A surface crowded with lysines and arginines, with glutamates and aromatic rings among them, poses a chemical problem: a binder must fit its shape and charges while repaying the cost of stripping water from them. This one belongs to filamentous hemagglutinin from Actinomycetes, possibly a single domain of it, and the binder is a nanobody.

Target: MPKTKKPKPSPAGTVNASAGIFTPVVQKLRTGKRPAGGSSNNPVQALDVGSYESLKKREKVGDNLEHDHIPSSAALKKAEEKRLGRKLTPQEARDLHQRGSAIEVPKDVHAKSDTYRGRNTPTQIGSDAADLSAAAKRDYATTRANLLAKGYSAKDVDAALDALKAENRKKGIL

Starting nanobody: EVQLVESGGGLVQAGGSLRLSCVASGITIGDLQMAWYRQPPGNERDWVATIYRDDPIYADSVKGRFTVSRDNAKNTLYLQMNSLEPEDTATYYCWDDEYDIWGQGTLVTVSS

Structure prediction before any mutation:
């Protein structure tokens, strides 16, 4: 799931037909997961869950939504540095950022996250990196509370958080 | 190689203005989440402002006085600082979230 770059909505008449110099993108048979499954997906919506890059590929500028990493990207990067015993290269850091589990939330909900911008201090990042599962659990609770306060139903919020927990479980974050 | 390079720092009187630049090379900054931080002498690095796409957010201490922006054609992030106060004296750094890269910093000194 965690990959980048996706095609934007293509102008219908252009590139599917012979128009696209007609490149044979029809069968990205090798790797292109591209983005197959939800191939005709609408733009990202609140409470969507996936890797950061999968949400980013579906983003719509101006929709007042943001992709919130849980646990934070900084914690993921610091945890990996500890595991490797060295600093990450810029590309390694970006790969972790893009593959990290995320949930799509309103901008003002994201702004209340414990890990938002300057609130994610070096001390917190270090603690979170030492126990990514505890970090995720804290963030689930904070996000749940903020989404309920925003007016989302508990049913929809808990379904989204369950999906987010499932994403993290794939990465060994329980 | 991926680099961020800040410039535009200097000595300025209280009440004055400065514009800092952060030029990126090796990456295209487009819609990346980027930020300005500052480190006052003898203190830890403090968050100043973040921009994502066209949406800036500021620390309370600088809101209304500082403006973050970017020019994608020049691959450059800016920090316009107005109404400077001695408390704004610091080394200013730009940072990119995705690549976790910092610039070398540019010193701003605000005299009273």
């Amino acid at each position: 799931m965690p990959k980048t770059k996706k095609p934007k909505p293509s102008p219908a008449g252009t590139v599917n037909a012979s128009a696209g110099i007609f490149t044979p993108v029809v069968q990205k048979l090798r790797t292109g997961k591209r983005p197959a499954g939800g191939s005709s997906n609408n733009p990202v919506q609140a409470l969507d869950v996936g890797s950061y890059e999968s949400l980013k590929k579906r983003e719509k500028v101006g929709d007042n939504l943001e992709h919130d990493h849980i646990p934070s990207s900084a914690a993921l990067k610091k945890a990996e540095e500890k595991r490797l015993g060295r600093k990450l290269t810029p590309q390694e850091a970006r790969d972790l950022h893009q593959r990290g589990s995320a949930i799509e939330v309103p901008k003002d909900v994201h702004a209340k996250s414990d890990t938002y911008r300057g609130r994610n201090t070096p001390t917190q990042i270090g603690s979170d990196a030492a126990d990514l599962s505890a970090a995720a659990k804290r963030d689930y609770a904070t996000t749940r509370a903020n989404l309920l306060a925003k007016g989302y139903s508990a049913k929809d919020v808990d379904a989204a958080l369950d999906a987010l927990k499932a994403e993290n479980r794939k990465k060994g974050i329980l | 190689e991926v680099q961020l390079v800040e410039s535009g720092g200097g000595l300025v009187q209280a009440g004055g203005s400065l514009r800092l630049s952060c030029v990126a090379s090796g990456i295209t900054i487009g819609d990346l989440q980027m930020a300005w931080y500052r480190q006052p002498p003898g203190n830890e690095r403090d968050w100043v402002a973040t921009i994502y796409r066209d949406d800036p957010i500021y620390a309370d201490s600088v809101k209304g006085r500082f403006t973050v922006s970017r020019d994608n054609a020049k691959n450059t992030l800016y920090l316009q600082m107005n109404s400077l106060e001695p408390e704004d004296t610091a080394t200013y750094y730009c940072w990119d979230d995705e690549y976790d890269i910092w610039g070398q910093g540019t010193l701003v000194t605000v005299s009273s």

Every structure here, and every gain, loss or tie, is computed rather than measured. Numbering runs sequentially along each chain and follows no antibody scheme. Each round modifies the incumbent, the best design so far.

## Round 1: position 97

Q: The binder's D97, in CDR3, forms a salt bridge and a backbone hydrogen bond with target K77, and hydrogen-bonds to target H97. What is the predicted binding outcome of D97→V?

A: An improvement, making this the incumbent. Valine keeps only the backbone bond, while binder E98 gains its own to K77. Aspartate's side-chain bonds may not have repaid the cost of shedding water.

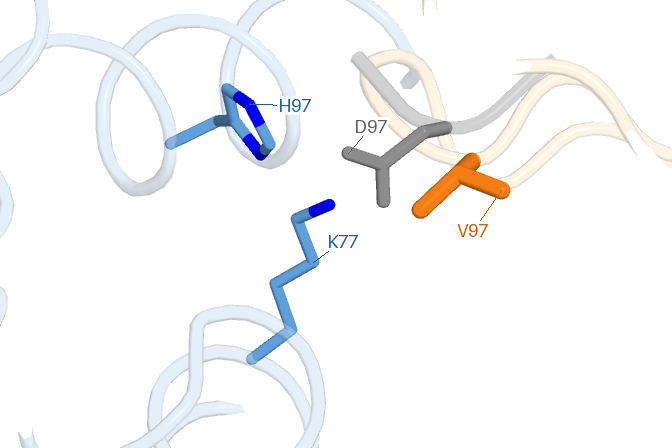
D97→V beside target K77 and H97, with the old side chain gray, the new one orange and target residues blue. Here and below, any dashes link polar atoms that lie close in one sampled model; the text counts only contacts that most of the models share.

## Round 2: position 98

Q: Binder E98, in CDR3, rests against target H97 and bonds through its backbone to K77. Which direction does predicted binding move with E98→S?

A: Sharply downward. No reliable bound arrangement emerges. Serine presumably lacks the reach and charge to serve this basic stretch of the target.

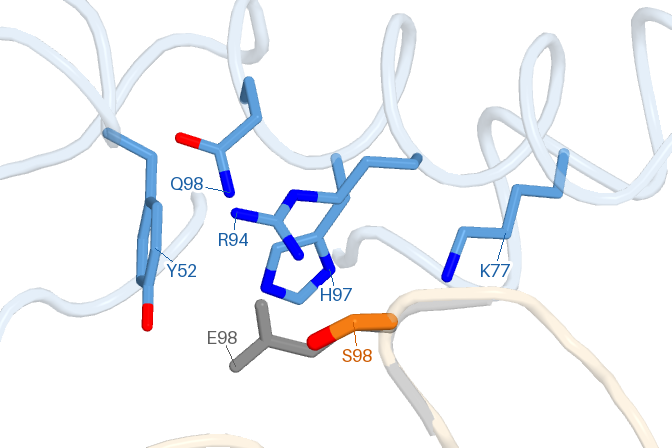
E98→S, overlaid on the earlier pose, near target K77, R94 and H97.

## Round 3: position 98

Q: If the binder carried E98→N, changing that same neighbor of target K77 and H97, would its predicted binding get stronger?

A: No, it would weaken greatly, and the model cannot place the binder with confidence. Asparagine is polar but shorter and uncharged, so polarity alone seems insufficient.

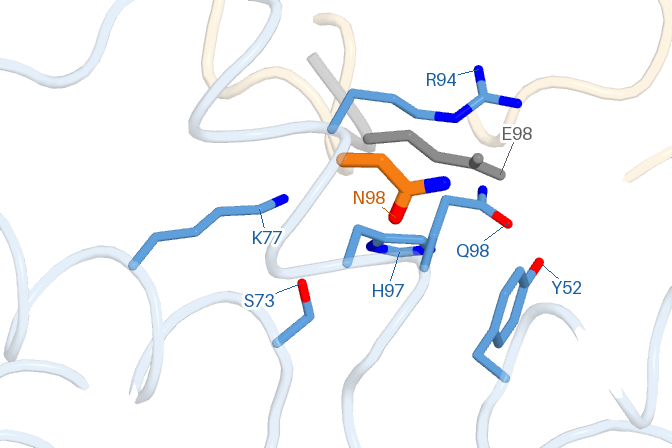
E98→N, overlaid on the earlier pose, near target K77, R94 and H97.

## Round 4: position 52

Q: The binder's Y52, in CDR2, hydrogen-bonds to the target's own Y52 and to its H67. True or false: Y52→L makes the binder weaker in the prediction.

A: True, much weaker, with no dependable pose. Leucine has neither a flat ring nor a hydroxyl, and either omission could matter.

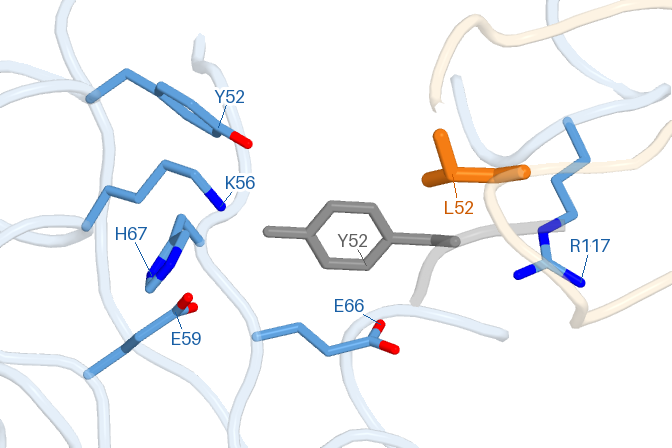
Y52→L near target Y52, E66, H67 and R117.

## Round 5: positions 52 and 98

Q: Binder Y52 bonds to target Y52 and H67, while binder E98 touches K77 and H97. What is the predicted outcome of Y52→H + E98→H?

A: A large reduction, leaving the binding geometry uncertain. Histidine plausibly matches neither tyrosine's reach nor glutamate's charge, but the blame cannot be divided between the replacements.

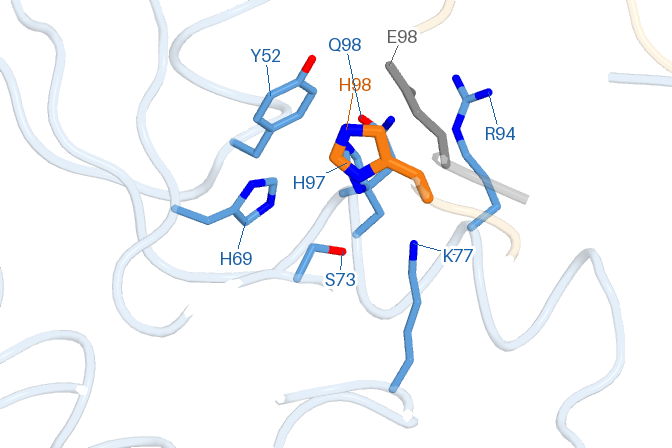
E98→H, overlaid on the earlier pose, near target K77, R94 and H97.

## Round 6: position 33

Q: Binder Q33, in CDR1, hydrogen-bonds to target R117. Which direction does predicted binding move with Q33→N?

A: Steeply downward, and no convincing complex forms. The amide survives but sits one carbon closer to the backbone, perhaps too far from R117.

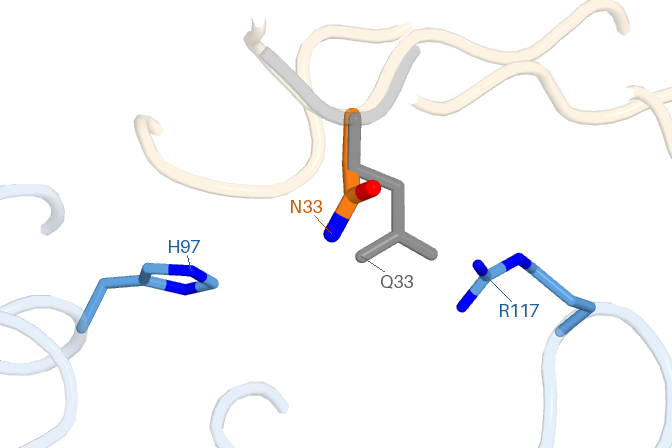
Q33→N, overlaid on the earlier pose, near target H97 and R117.

## Round 7: position 57

Q: Binder I57, in CDR2, lies against target Y116 and R117. If the binder carried I57→V, would its predicted binding get stronger?

A: Yes, much stronger, and this becomes the incumbent. Valine still touches Y116 but no longer R117. Trimming one carbon may let that target loop settle better, though the contacts alone do not explain so large a gain.

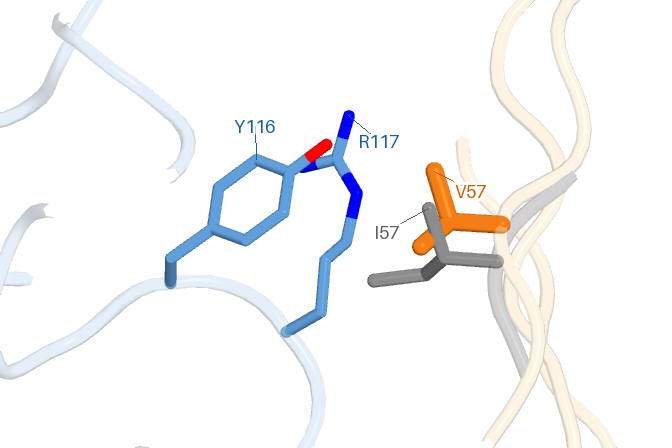
I57→V beside target Y116 and R117.

## Round 8: positions 32 and 97

Q: Binder L32, in CDR1, only grazes target R94, and binder V97 bonds through its backbone to K77. True or false: L32→R + V97→E weakens predicted binding.

A: False, it strengthens, and both replacements join the incumbent. R32 makes no consistent target contact, while E97 keeps the backbone bond and leans on target H97. Binder Q33 trades its hydrogen bond to R117 for packing. Binder Y52 gives up hydrogen bonds to target Y52 and K56 and settles against E66 and R117.

Closer packing may be the benefit, but neither replacement can take the credit alone. Position 97 evidently tolerates an acid, so the first round is no verdict against negative charge.

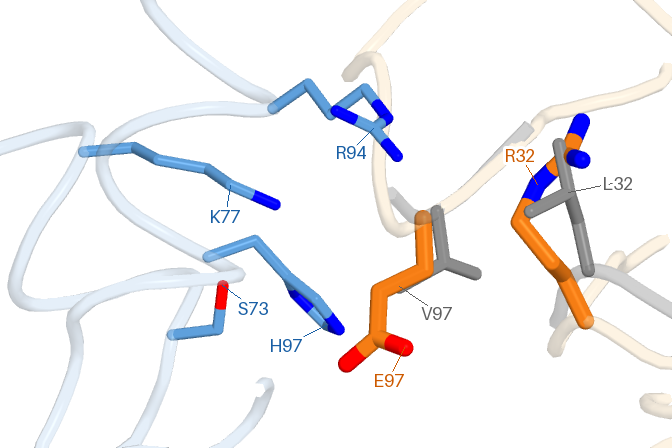
L32→R + V97→E, with target S73, K77, R94 and H97.

## Round 9: position 55

Q: Binder D55, in CDR2, packs and forms a salt bridge with target K107, but sits near the like-charged E66. What is the predicted outcome of D55→T?

A: No meaningful shift, so the incumbent keeps D55. Threonine packs against K107 and hydrogen-bonds to it, while binder R53 loses touch with target V61. Giving up both an attraction and a repulsion may roughly cancel out.

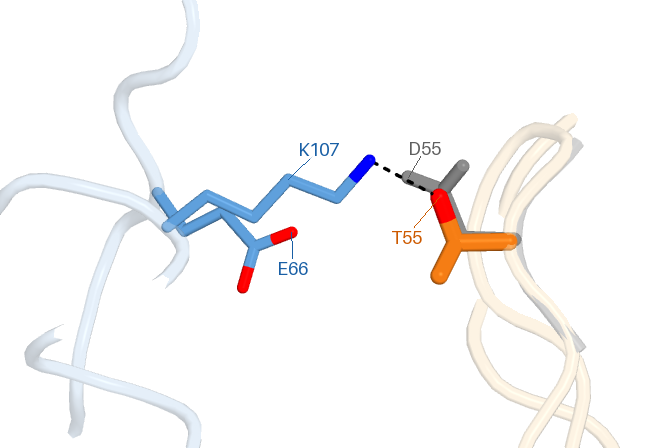
D55→T beside target E66 and K107.

## Round 10: position 52

Q: Binder Y52 now rests against target E66 and R117. Which direction does predicted binding move with Y52→R?

A: Far downward. Arginine merely brushes target Y52, E66, H67, H110 and R117. Packing also disappears between binder Q33 and target R117, binder R53 and target V61, and binder E97 and target H97. Together with the leucine result, this suggests that tyrosine's particular shape helps seat the wider interface.

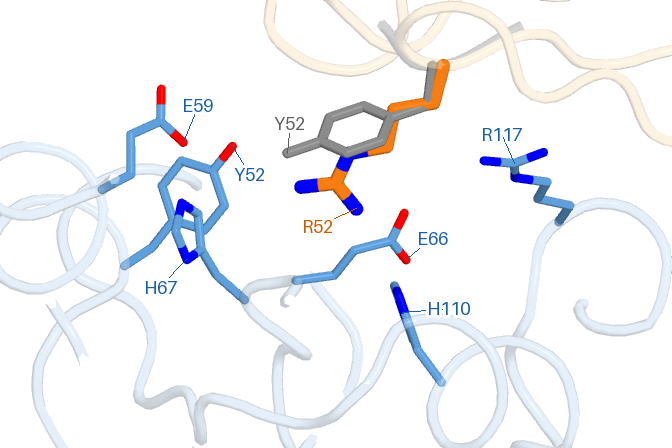
Y52→R among target Y52, E66, H67, H110 and R117.

## Round 11: positions 33 and 55

Q: Binder Q33 lies against target R117, and binder D55 pairs with K107 near E66. If the binder carried Q33→Y + D55→Y, would its predicted binding get stronger?

A: No, it would weaken severely, with no trustworthy placement. The bulky rings may crowd the interface, though either one could be responsible.

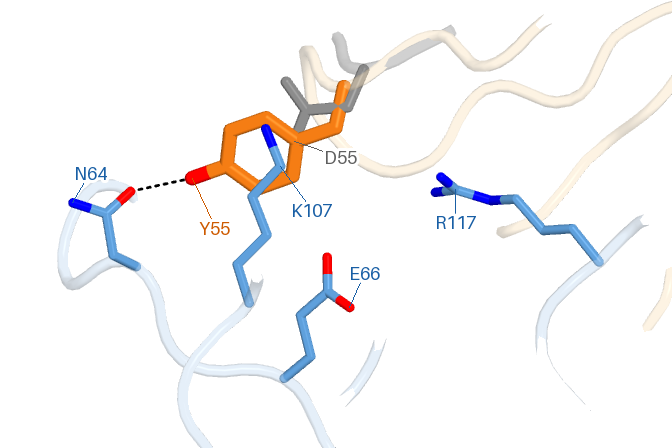
D55→Y near target N64, E66, K107 and R117.

## Round 12: position 101

Q: Binder I101, in CDR3, contacts target P90. True or false: I101→V weakens predicted binding.

A: False; it barely shifts, and the incumbent retains I101. Valine still meets P90, so the extra carbon appears to add little.

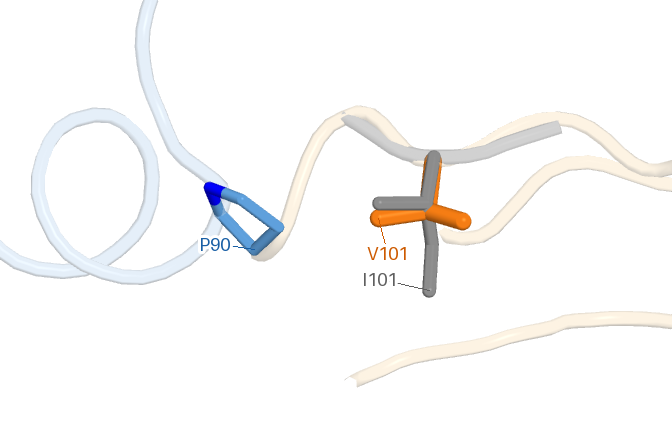
I101→V beside target P90.

## Round 13: position 98

Q: Binder E98 now forms a salt bridge with target R94, packs against R94 and H97, hydrogen-bonds to Q98, and makes backbone bonds to K77 and R94. What is the predicted outcome of E98→D?

A: A large reduction. Aspartate keeps most of those contacts and adds a hydrogen bond to H97, but no longer packs against R94. Binder Q33 regains its bond to R117, while binder R53 leaves V61. The contacts only partly explain the drop, but charge without glutamate's length seems inadequate.

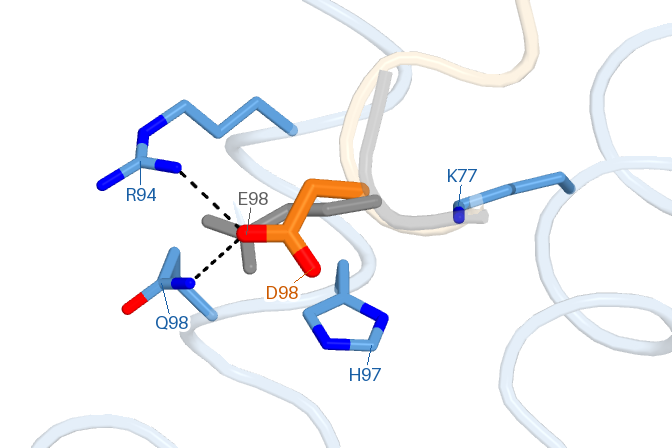
E98→D among target K77, R94, H97 and Q98.

## Round 14: positions 99 and 100

Q: In CDR3, binder Y99 lies against target P90 and R94 and hydrogen-bonds to R94, while binder D100 sits near the like-charged E81. Which direction does predicted binding move with Y99→D + D100→E?

A: Strongly downward, and the pose becomes unreliable. Losing the ring probably costs packing, and a longer acid could worsen repulsion from E81, but the two effects are not separated.

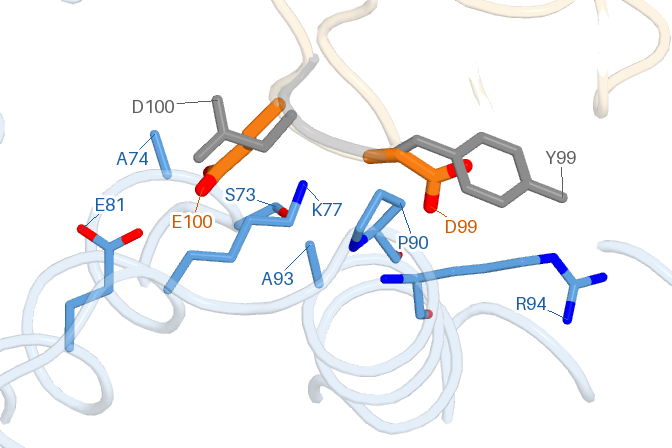
Y99→D + D100→E, overlaid on the earlier pose, near target E81, P90 and R94.

## Round 15: position 98

Q: Binder E98 still engages target K77, R94, H97 and Q98. If this incumbent carried E98→N, would its predicted binding get stronger?

A: No, it would weaken greatly, again without a credible pose. The gains made since round 3 apparently cannot compensate for a shorter, neutral side chain here.

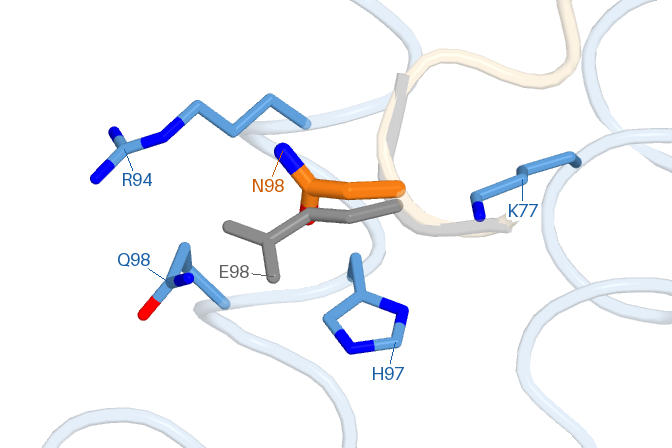
E98→N, overlaid on the earlier pose, near target K77, R94, H97 and Q98.

## What the predictions favor

The best design is the incumbent from round 8, carrying L32→R + I57→V + D97→E relative to the start. It is predicted to bind far better, with a confidently modelled interface.

Final nanobody: EVQLVESGGGLVQAGGSLRLSCVASGITIGDRQMAWYRQPPGNERDWVATIYRDDPVYADSVKGRFTVSRDNAKNTLYLQMNSLEPEDTATYYCWDEEYDIWGQGTLVTVSS

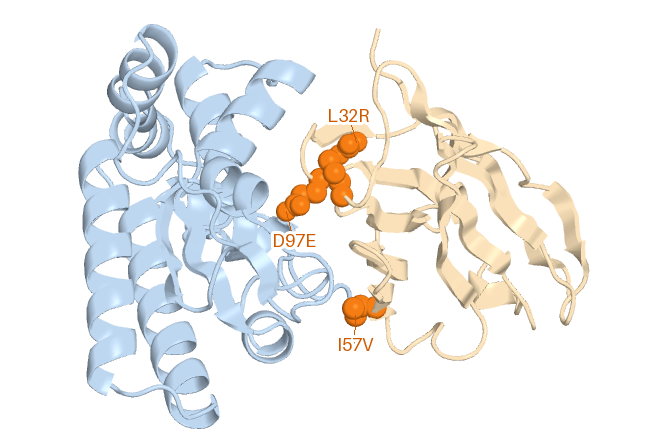
The final complex, with the target pale blue, the binder pale orange and side chains that differ from the start as orange spheres.

Against the target's helical patch around K77, R94 and H97, the predictions favor glutamate at binder position 98, apparently for both length and charge. Binder Y99 covers target P90 and R94, though it was never replaced alone. Position 97 needs no salt bridge and bonds through its backbone with valine or glutamate, while 101 accepts isoleucine or valine.

Around target E66, Y116 and R117, they favor tyrosine at binder position 52, glutamine at 33 and the compact valine at 57. Position 55 meets target K107 about equally well with aspartate or threonine. Binder D31 and R53 form salt bridges with target K56 and E59, but their importance is untested, and R32 has no demonstrated role of its own.

The predictions argue against shortening or neutralizing E98, shortening Q33, swapping the binder's Y52 for leucine or arginine, and adding rings at 33 and 55 together. In these models, a side chain of the right length and shape often counts for more than another opposite charge.